The target was a hydrolase from Alistipes.

Target sequence: MAVRNATIAVDFDGTVVTHAYPHIGMDAGAVPVLRELVRNDCRLILLTMRSGHLLDDAVRWFRERDIPLYAVNDNPTQHAWSSSPKVHADLYIDDSALGCPIRFMEGVSRAVADWQEIRRQLVRDGYLD

Starting minibinder sequence: QRDPMVLDEEEWEEFREFLRAARRRIRERLRREGLDTRENLRAAYEEALTPEVQREAIAEIRERLRRRRQ

Predicted complex (target, then binder):
């Protein structure tokens, strides 16, 4: 029933923050949910197309908000049992993923992940209490 | 050069154990008081396991593992 200890991969642009690449958009309401996942023994992987200094910016965004990451564009545990280039996770949260809830925020022209609905689904599926 | 909030596997395992122990203590306390509802537990975890508490725990874990790895 409950999915504890999950490794969860999250995209950045359009998911955690609104679309503003190469800049960083506004928090999409992700911060309290990501913190709740960490408190509930979930490991976060930042899984993003950002690279170079733009990736460094995204990692800094998490650091400045004290959100622990297990890995960035990688799953170190995976290397013991799979050589697949796909980054393994138990769950993927990405606004581009089929079925990911999305919404429009005021002043933002592109949809972004809907973290109120995502939280509801995380509770339903046993990732959160 | 290590970002203070990107944990390796061993650091994460220690951090997970820290979180589990803290949650266990909170559950036990609330259970003894008859207050261990889902909403009360969530609120108590949030209050006790603040970002600041987590950051400090991660720093202590990292230092402890640094010593052990020497």
């Amino acid at each position: 029933m409950a999915v504890r200890n999950a490794t969860i991969a999250v995209d950045f642009d359009g998911t955690v923050v609104t679309h503003a690449y190469p800049h960083i958009g506004m928090d999409a309401g992700a911060v309290p949910v990501l913190r709740e996942l960490v408190r509930n023994d979930c490991r976060l992987i930042l899984l993003t197309m950002r690279s170079g200094h733009l990736l460094d910016d995204a990692v800094r965004w998490f650091r400045e908000r004290d959100i622990p990451l297990y890995a960035v564009n990688d799953n170190p545990t995976q290397h013991a049992w799979s050589s697949s280039p796909k980054v393994h996770a138990d769950l993927y949260i990405d606004d581009s993923a089929l079925g990911c809830p999305i919404r429009f925020m005021e002043g933002v022209s592109r949809a972004v992940a809907d973290w109120q609905e995502i939280r509801r689904q995380l509770v339903r599926d046993g990732y959160l209490d | 050069q290590r970002d203070p909030m990107v944990l390796d596997e061993e650091e994460w395992e220690e951090f997970r154990e820290f979180l589990r122990a803290a949650r266990r203590r909170i559950r036990e306390r609330l259970r003894r008081e008859g207050l261990d509802t889902r909403e009360n537990l969530r609120a108590a975890y949030e209050e006790a396991l603040t970002p600041e508490v987590q950051r400090e725990a991660i720093a202590e874990i990292r230092e402890r593992l640094r010593r052990r790895r020497q």

All structures and binding effects here were computed, and none was measured experimentally.

## Variant 1: E46R

E46R, in the binder's second helix, was predicted to weaken binding. The glutamate had rested against target R39, whereas the arginine lay against target W81 and formed a salt bridge with D90. The new pairing apparently did not make up for removing an acid from beside R39. The starting design remained the parent.

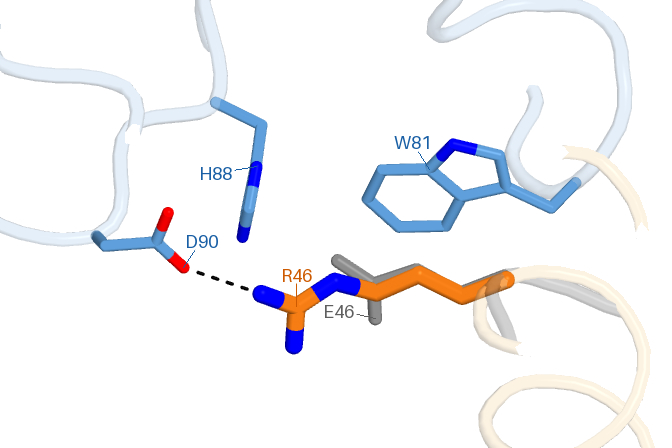
E46R near target W81, H88 and D90, with the old binder overlaid on the new pose, the old side chain gray, the new one orange and target residues blue. The close-ups each come from a single predicted structure, whose polar contacts are dashed; the text goes by what most predictions agree on, which may be fewer bonds.

## Variant 2: M5P

The calculation disfavored M5P, in the binder's N-terminal loop. Methionine had touched target R63, D66 and P68. Proline kept the backbone hydrogen bond to target L69 and touched V59 and R63, but no longer reached D66 or P68. Binder D3 and P4 also lost their hold on target R63, including the D3 salt bridge, suggesting that the rigid ring unsettled the loop.

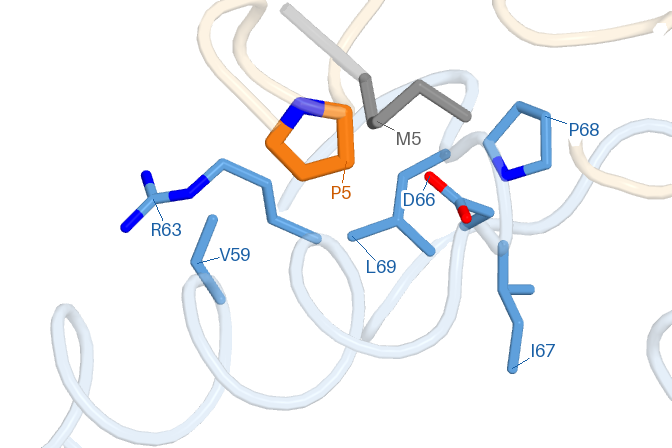
M5P with target V59, R63, D66, P68 and L69.

## Variant 3: R16Q

R16Q, in the first helix, was predicted to strengthen binding. Arginine had hydrogen-bonded to target N5 and lain against N5 and D41. Glutamine kept the N5 bond and added hydrogen bonds to target R43 and to the side chain and backbone of D41, while binder W12 gained contact with target L69. A neutral amide, able to both donate and accept, probably suited this patch of mixed charge. This variant became the parent.

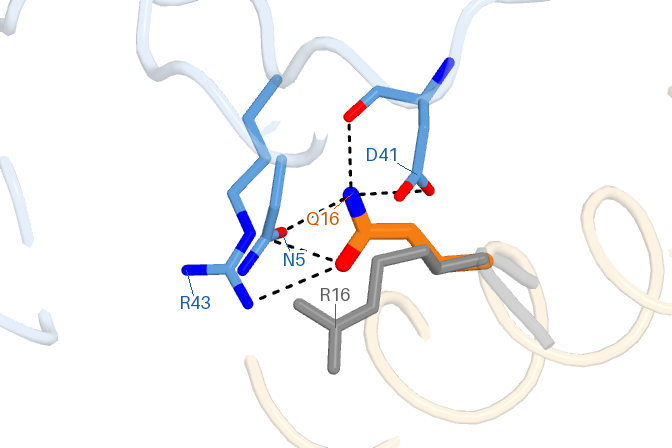
R16Q with target N5, D41 and R43.

## Variant 4: Q54Y

Q54Y, in the third helix, was inferior to the parent by the score. Glutamine had only grazed target V38, R39 and P68. Tyrosine settled against V38 and P68 and hydrogen-bonded to the backbone of target R35, and other contacts appeared, including a salt bridge from binder R42 to target E36. However, binder Q16 lost its side-chain bonds to target D41 and R43, and binder E46 left target R39. Fitting the ring may have cost more than it gained.

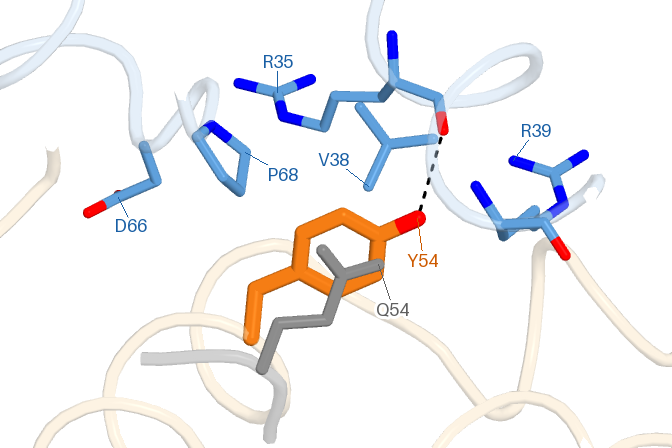
Q54Y with target R35, V38, R39 and P68.

## Variant 5: L49F

Predicted binding weakened sharply with L49F, in the loop between the second and third helices. Phenylalanine touched target R39, as leucine had, but the same Q16 bonds and E46 contact were lost as with Q54Y. The bulkier side chain may have disturbed the fit around R39.

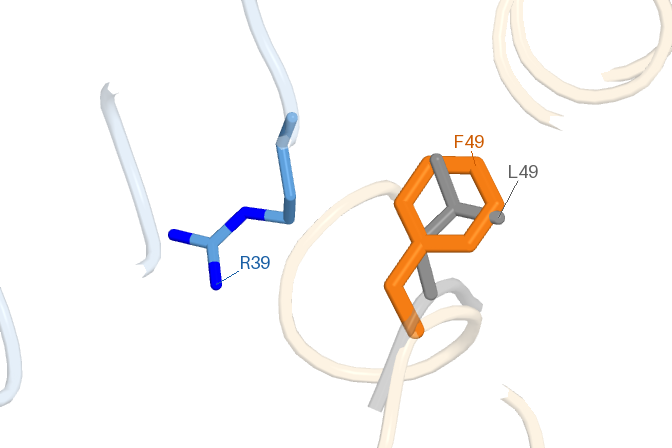
L49F beside target R39.

## Variant 6: F15M

F15M, in the first helix, was strongly disfavored by the calculation. Phenylalanine had covered the nonpolar target residues V38 and P68, and with methionine the binder could not be placed reliably. A flexible chain was probably a poor substitute for a flat ring on this patch.

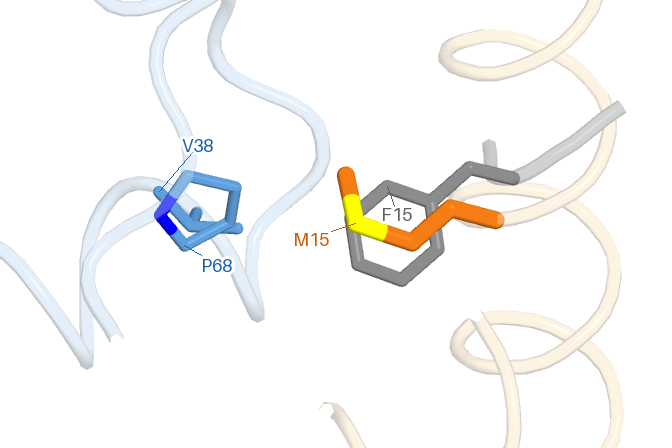
F15M with target V38 and P68.

## Variant 7: E46F

The score rated E46F far inferior to the parent. The ring lay against target R39 just as glutamate had, so the contacts alone did not explain the drop. Losing a negative charge beside that arginine was a plausible cause.

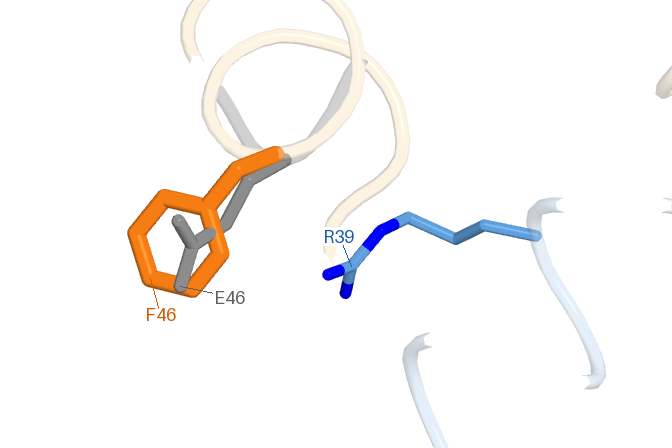
E46F beside target R39.

## Variant 8: L49E

L49E was predicted to weaken binding greatly. Leucine had leaned on target R39, and the glutamate variant yielded no trustworthy bound structure. Although an acid might seem a natural partner for arginine, this position appeared to need a modest nonpolar side chain, perhaps to meet the arginine's hydrocarbon stem.

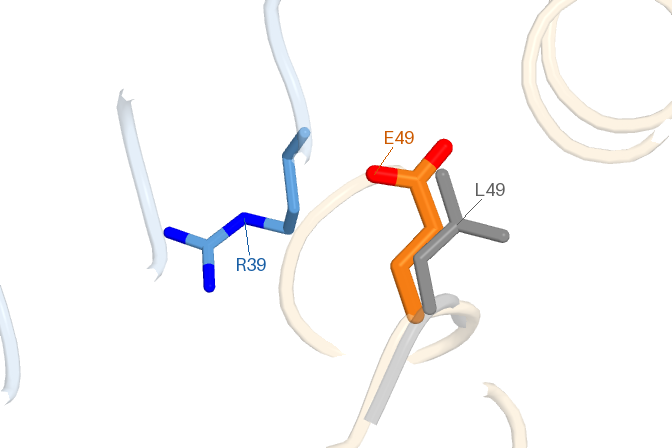
L49E with target R39.

## Variant 9: V6I

The calculation favored V6I, in the N-terminal loop. Valine had sat against target L69, while isoleucine lightly brushed V59, L69, Y70 and V72. The extra carbon may have extended its reach over this largely nonpolar surface, though such faint contacts did not clearly explain the gain. The parent now carried V6I/R16Q.

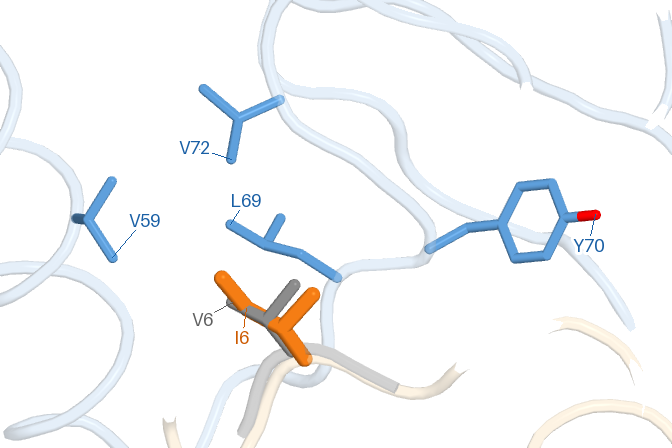
V6I with target V59, L69, Y70 and V72.

## Variant 10: E46W

A large loss of binding was predicted for E46W. Tryptophan kept the contact with target R39 and also reached P32. As with arginine and phenylalanine here, the acid was gone, and added bulk apparently could not replace it.

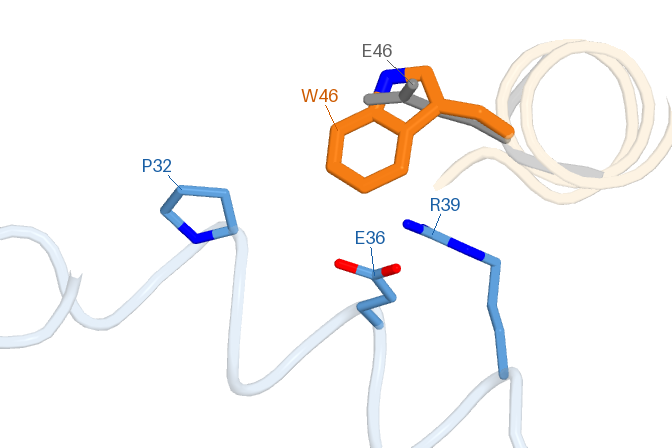
E46W with target P32, E36 and R39.

## Variant 11: F15M

In the V6I/R16Q parent, F15M was far inferior by the score. This time a pose was obtained, with methionine touching target V38 and P68 as phenylalanine had. Binder Q16 traded its bond to target N5 for one to the V38 backbone, and binder E46 lost target R39. Binder D3 and M5 picked up target V59 and I67, respectively. These shifts suggested that the ring helped set how the binder was seated.

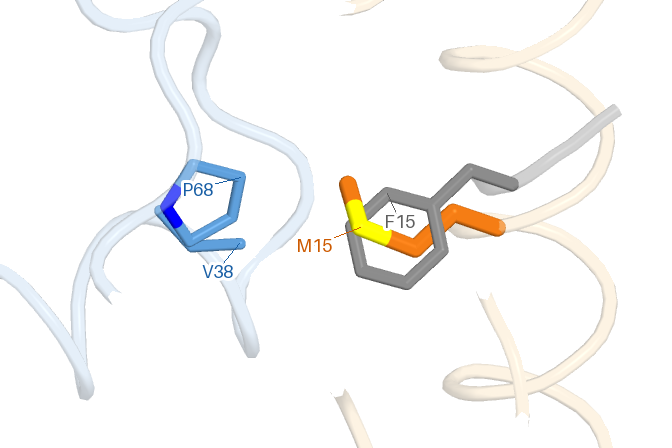
F15M with target V38 and P68.

## Variant 12: L49F

L49F, made in the same parent, was heavily disfavored by the calculation. Phenylalanine took over leucine's contact with target R39, and binder E46 again lost touch with that residue. The Q16 bonds survived this time, making crowding around R39 the more consistent explanation.

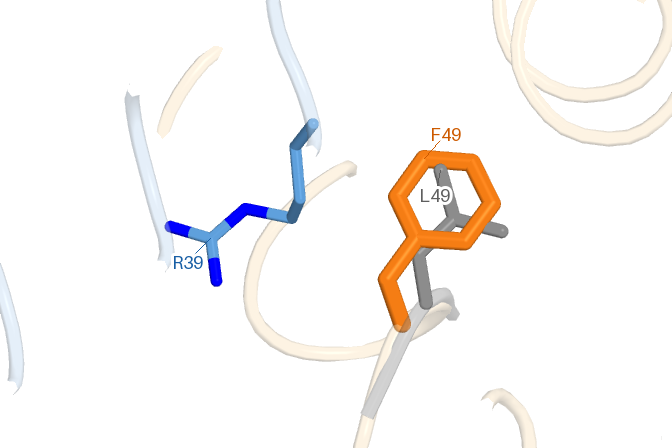
L49F beside target R39.

## Variant 13: E9L

E9L, early in the first helix, was predicted to weaken binding markedly. In the parent, glutamate lay against target Y70. The leucine variant had no dependable pose, so its contacts could not be compared, but the result hinted that this site needed a polar or acidic group.

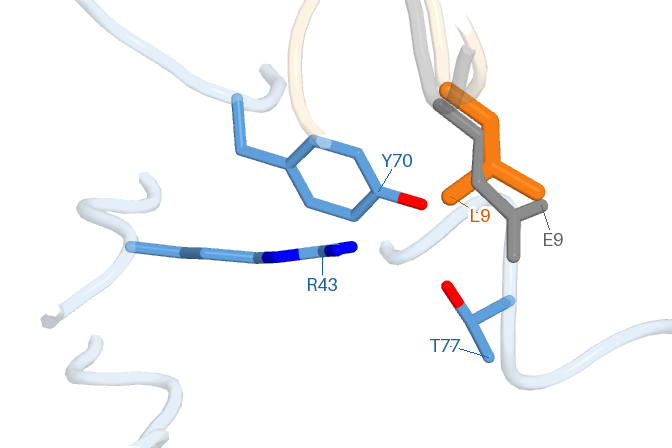
E9L overlaid on the parent's pose, near target R43, Y70 and T77.

## Variant 14: E9I

E9I also came out far inferior by the score. Its placement on the target was likewise uncertain. With neither leucine nor isoleucine tolerated, losing the glutamate beside target Y70 seemed to matter more than the shape of its replacement.

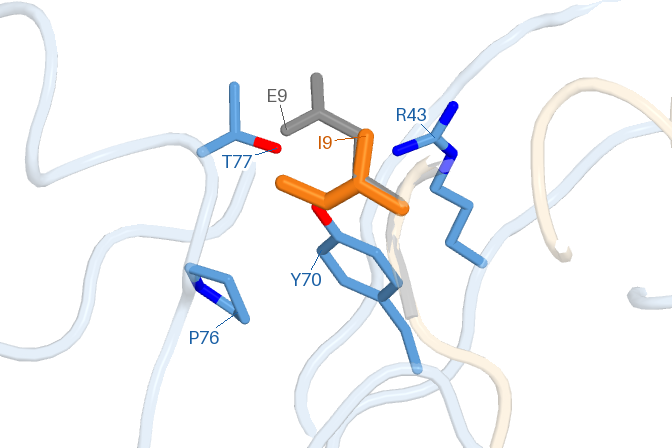
E9I overlaid on the parent's pose, near target R43, Y70, P76 and T77.

## Variant 15: L19N

L19N, in the first helix, was superior to the parent by the score. Leucine had pressed against target V38, whereas asparagine only skimmed V38 and R39. The contacts did not explain the improvement, although a smaller polar side chain may have let its neighbors settle better. The mutation was kept, giving a V6I/R16Q/L19N parent.

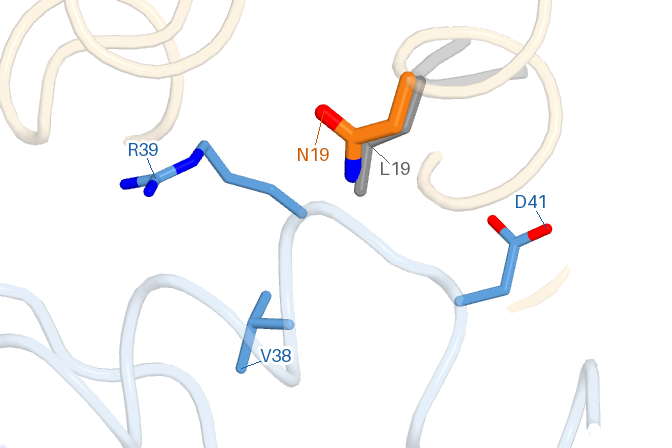
L19N with target V38, R39 and D41.

## Variant 16: I6T

The calculation strongly disfavored I6T. Isoleucine had made light contact with target V59, L69, Y70 and V72, and with threonine no convincing complex emerged. Threonine resembles the original valine in shape but carries a hydroxyl, so nonpolar character was probably what mattered here.

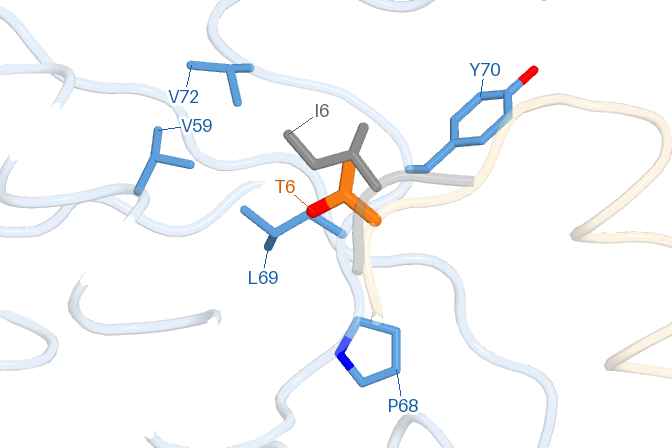
I6T overlaid on the parent's pose, near target V59, L69, Y70 and V72.

## Variant 17: W12G

W12G, in the first helix, was predicted to weaken binding severely. Tryptophan had spanned target V38, R43, P68, L69 and Y70 and hydrogen-bonded to the L69 backbone. With glycine, the binding position was unresolved. The mutation likely removed a central anchor and may also have destabilized the helix.

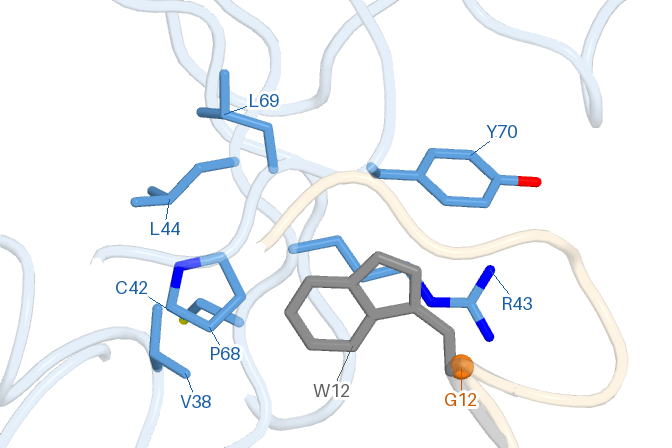
W12G overlaid on the parent's pose, near target V38, R43, P68, L69 and Y70.

## Variant 18: M5F

By the score, M5F was inferior to the parent. Phenylalanine retained methionine's contacts with target R63, D66 and P68 and the backbone bond to L69. It also reached target I67, while binder D3 gained target V59. The contacts gave no clear reason for the decline, though methionine's flexibility may have fitted better than either the proline or the phenylalanine ring.

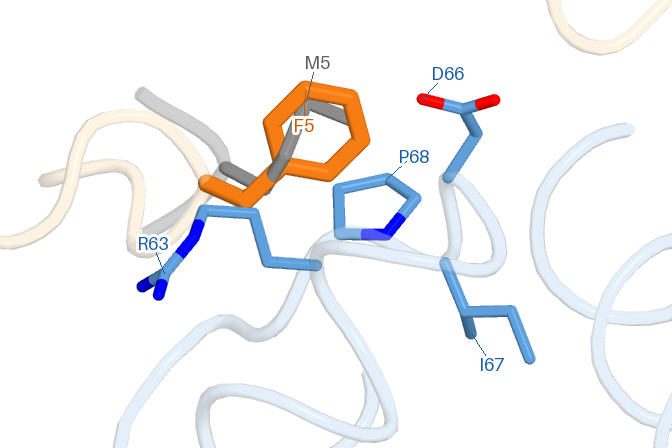
M5F with target R63, D66, I67 and P68.

## Variant 19: F15W

Binding was predicted to weaken substantially with F15W. Tryptophan kept phenylalanine's contact with target P68 but lost V38. Binder N19 gained firmer contact with target R39, while binder Q16 lost its bond to target R43 and binder E46 left R39. Together with F15M, this suggested a site matched closely to phenylalanine's size and shape.

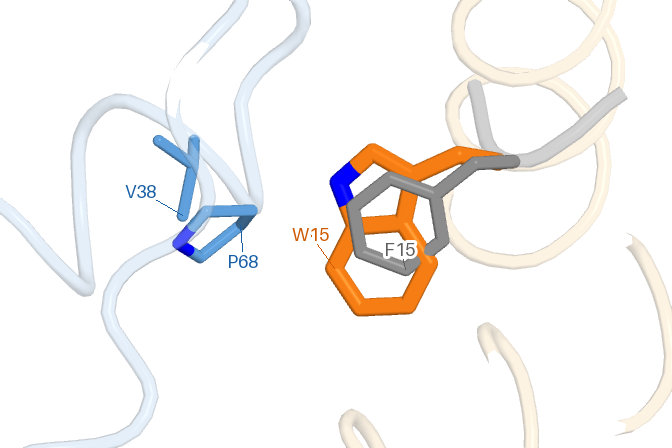
F15W with target V38 and P68.

## Final design and interface preferences

The best design was V6I/R16Q/L19N, which was far superior to the start by the score and had a confidently predicted interface.

Final sequence: QRDPMILDEEEWEEFQEFNRAARRRIRERLRREGLDTRENLRAAYEEALTPEVQREAIAEIRERLRRRRQ

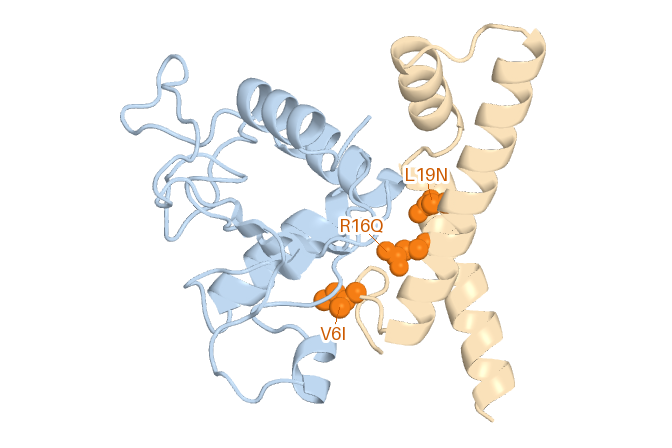
The final complex, with the target pale blue, the binder pale orange and side chains that differ from the start as orange spheres.

The predictions favored an aromatic center, with binder W12 and F15 covering target V38 and P68. Alongside it, binder M5 and L7 formed backbone hydrogen bonds with target L69, and this loop did best with flexible methionine at 5 and nonpolar isoleucine at 6. Neutral amides were preferred at binder position 16, for hydrogen bonding to target N5, D41 and R43, and at 19, for less clear reasons. Glutamate was favored at binder position 9, beside target Y70, and at 46, where it joined binder L49 against target R39. Salt bridges from binder D3 to target R63, R20 and R23 to D41, R42 to E36, and R55 to D66 completed the modelled interface, but these positions were never varied.

The calculations argued against removing the W12 side chain, reshaping F15, replacing either glutamate with a hydrophobic residue, or putting arginine at 46, an acid at 49 or a hydroxyl at 6. They also disfavored rings at binder positions 5, 49 and 54, even when those added contacts with the target.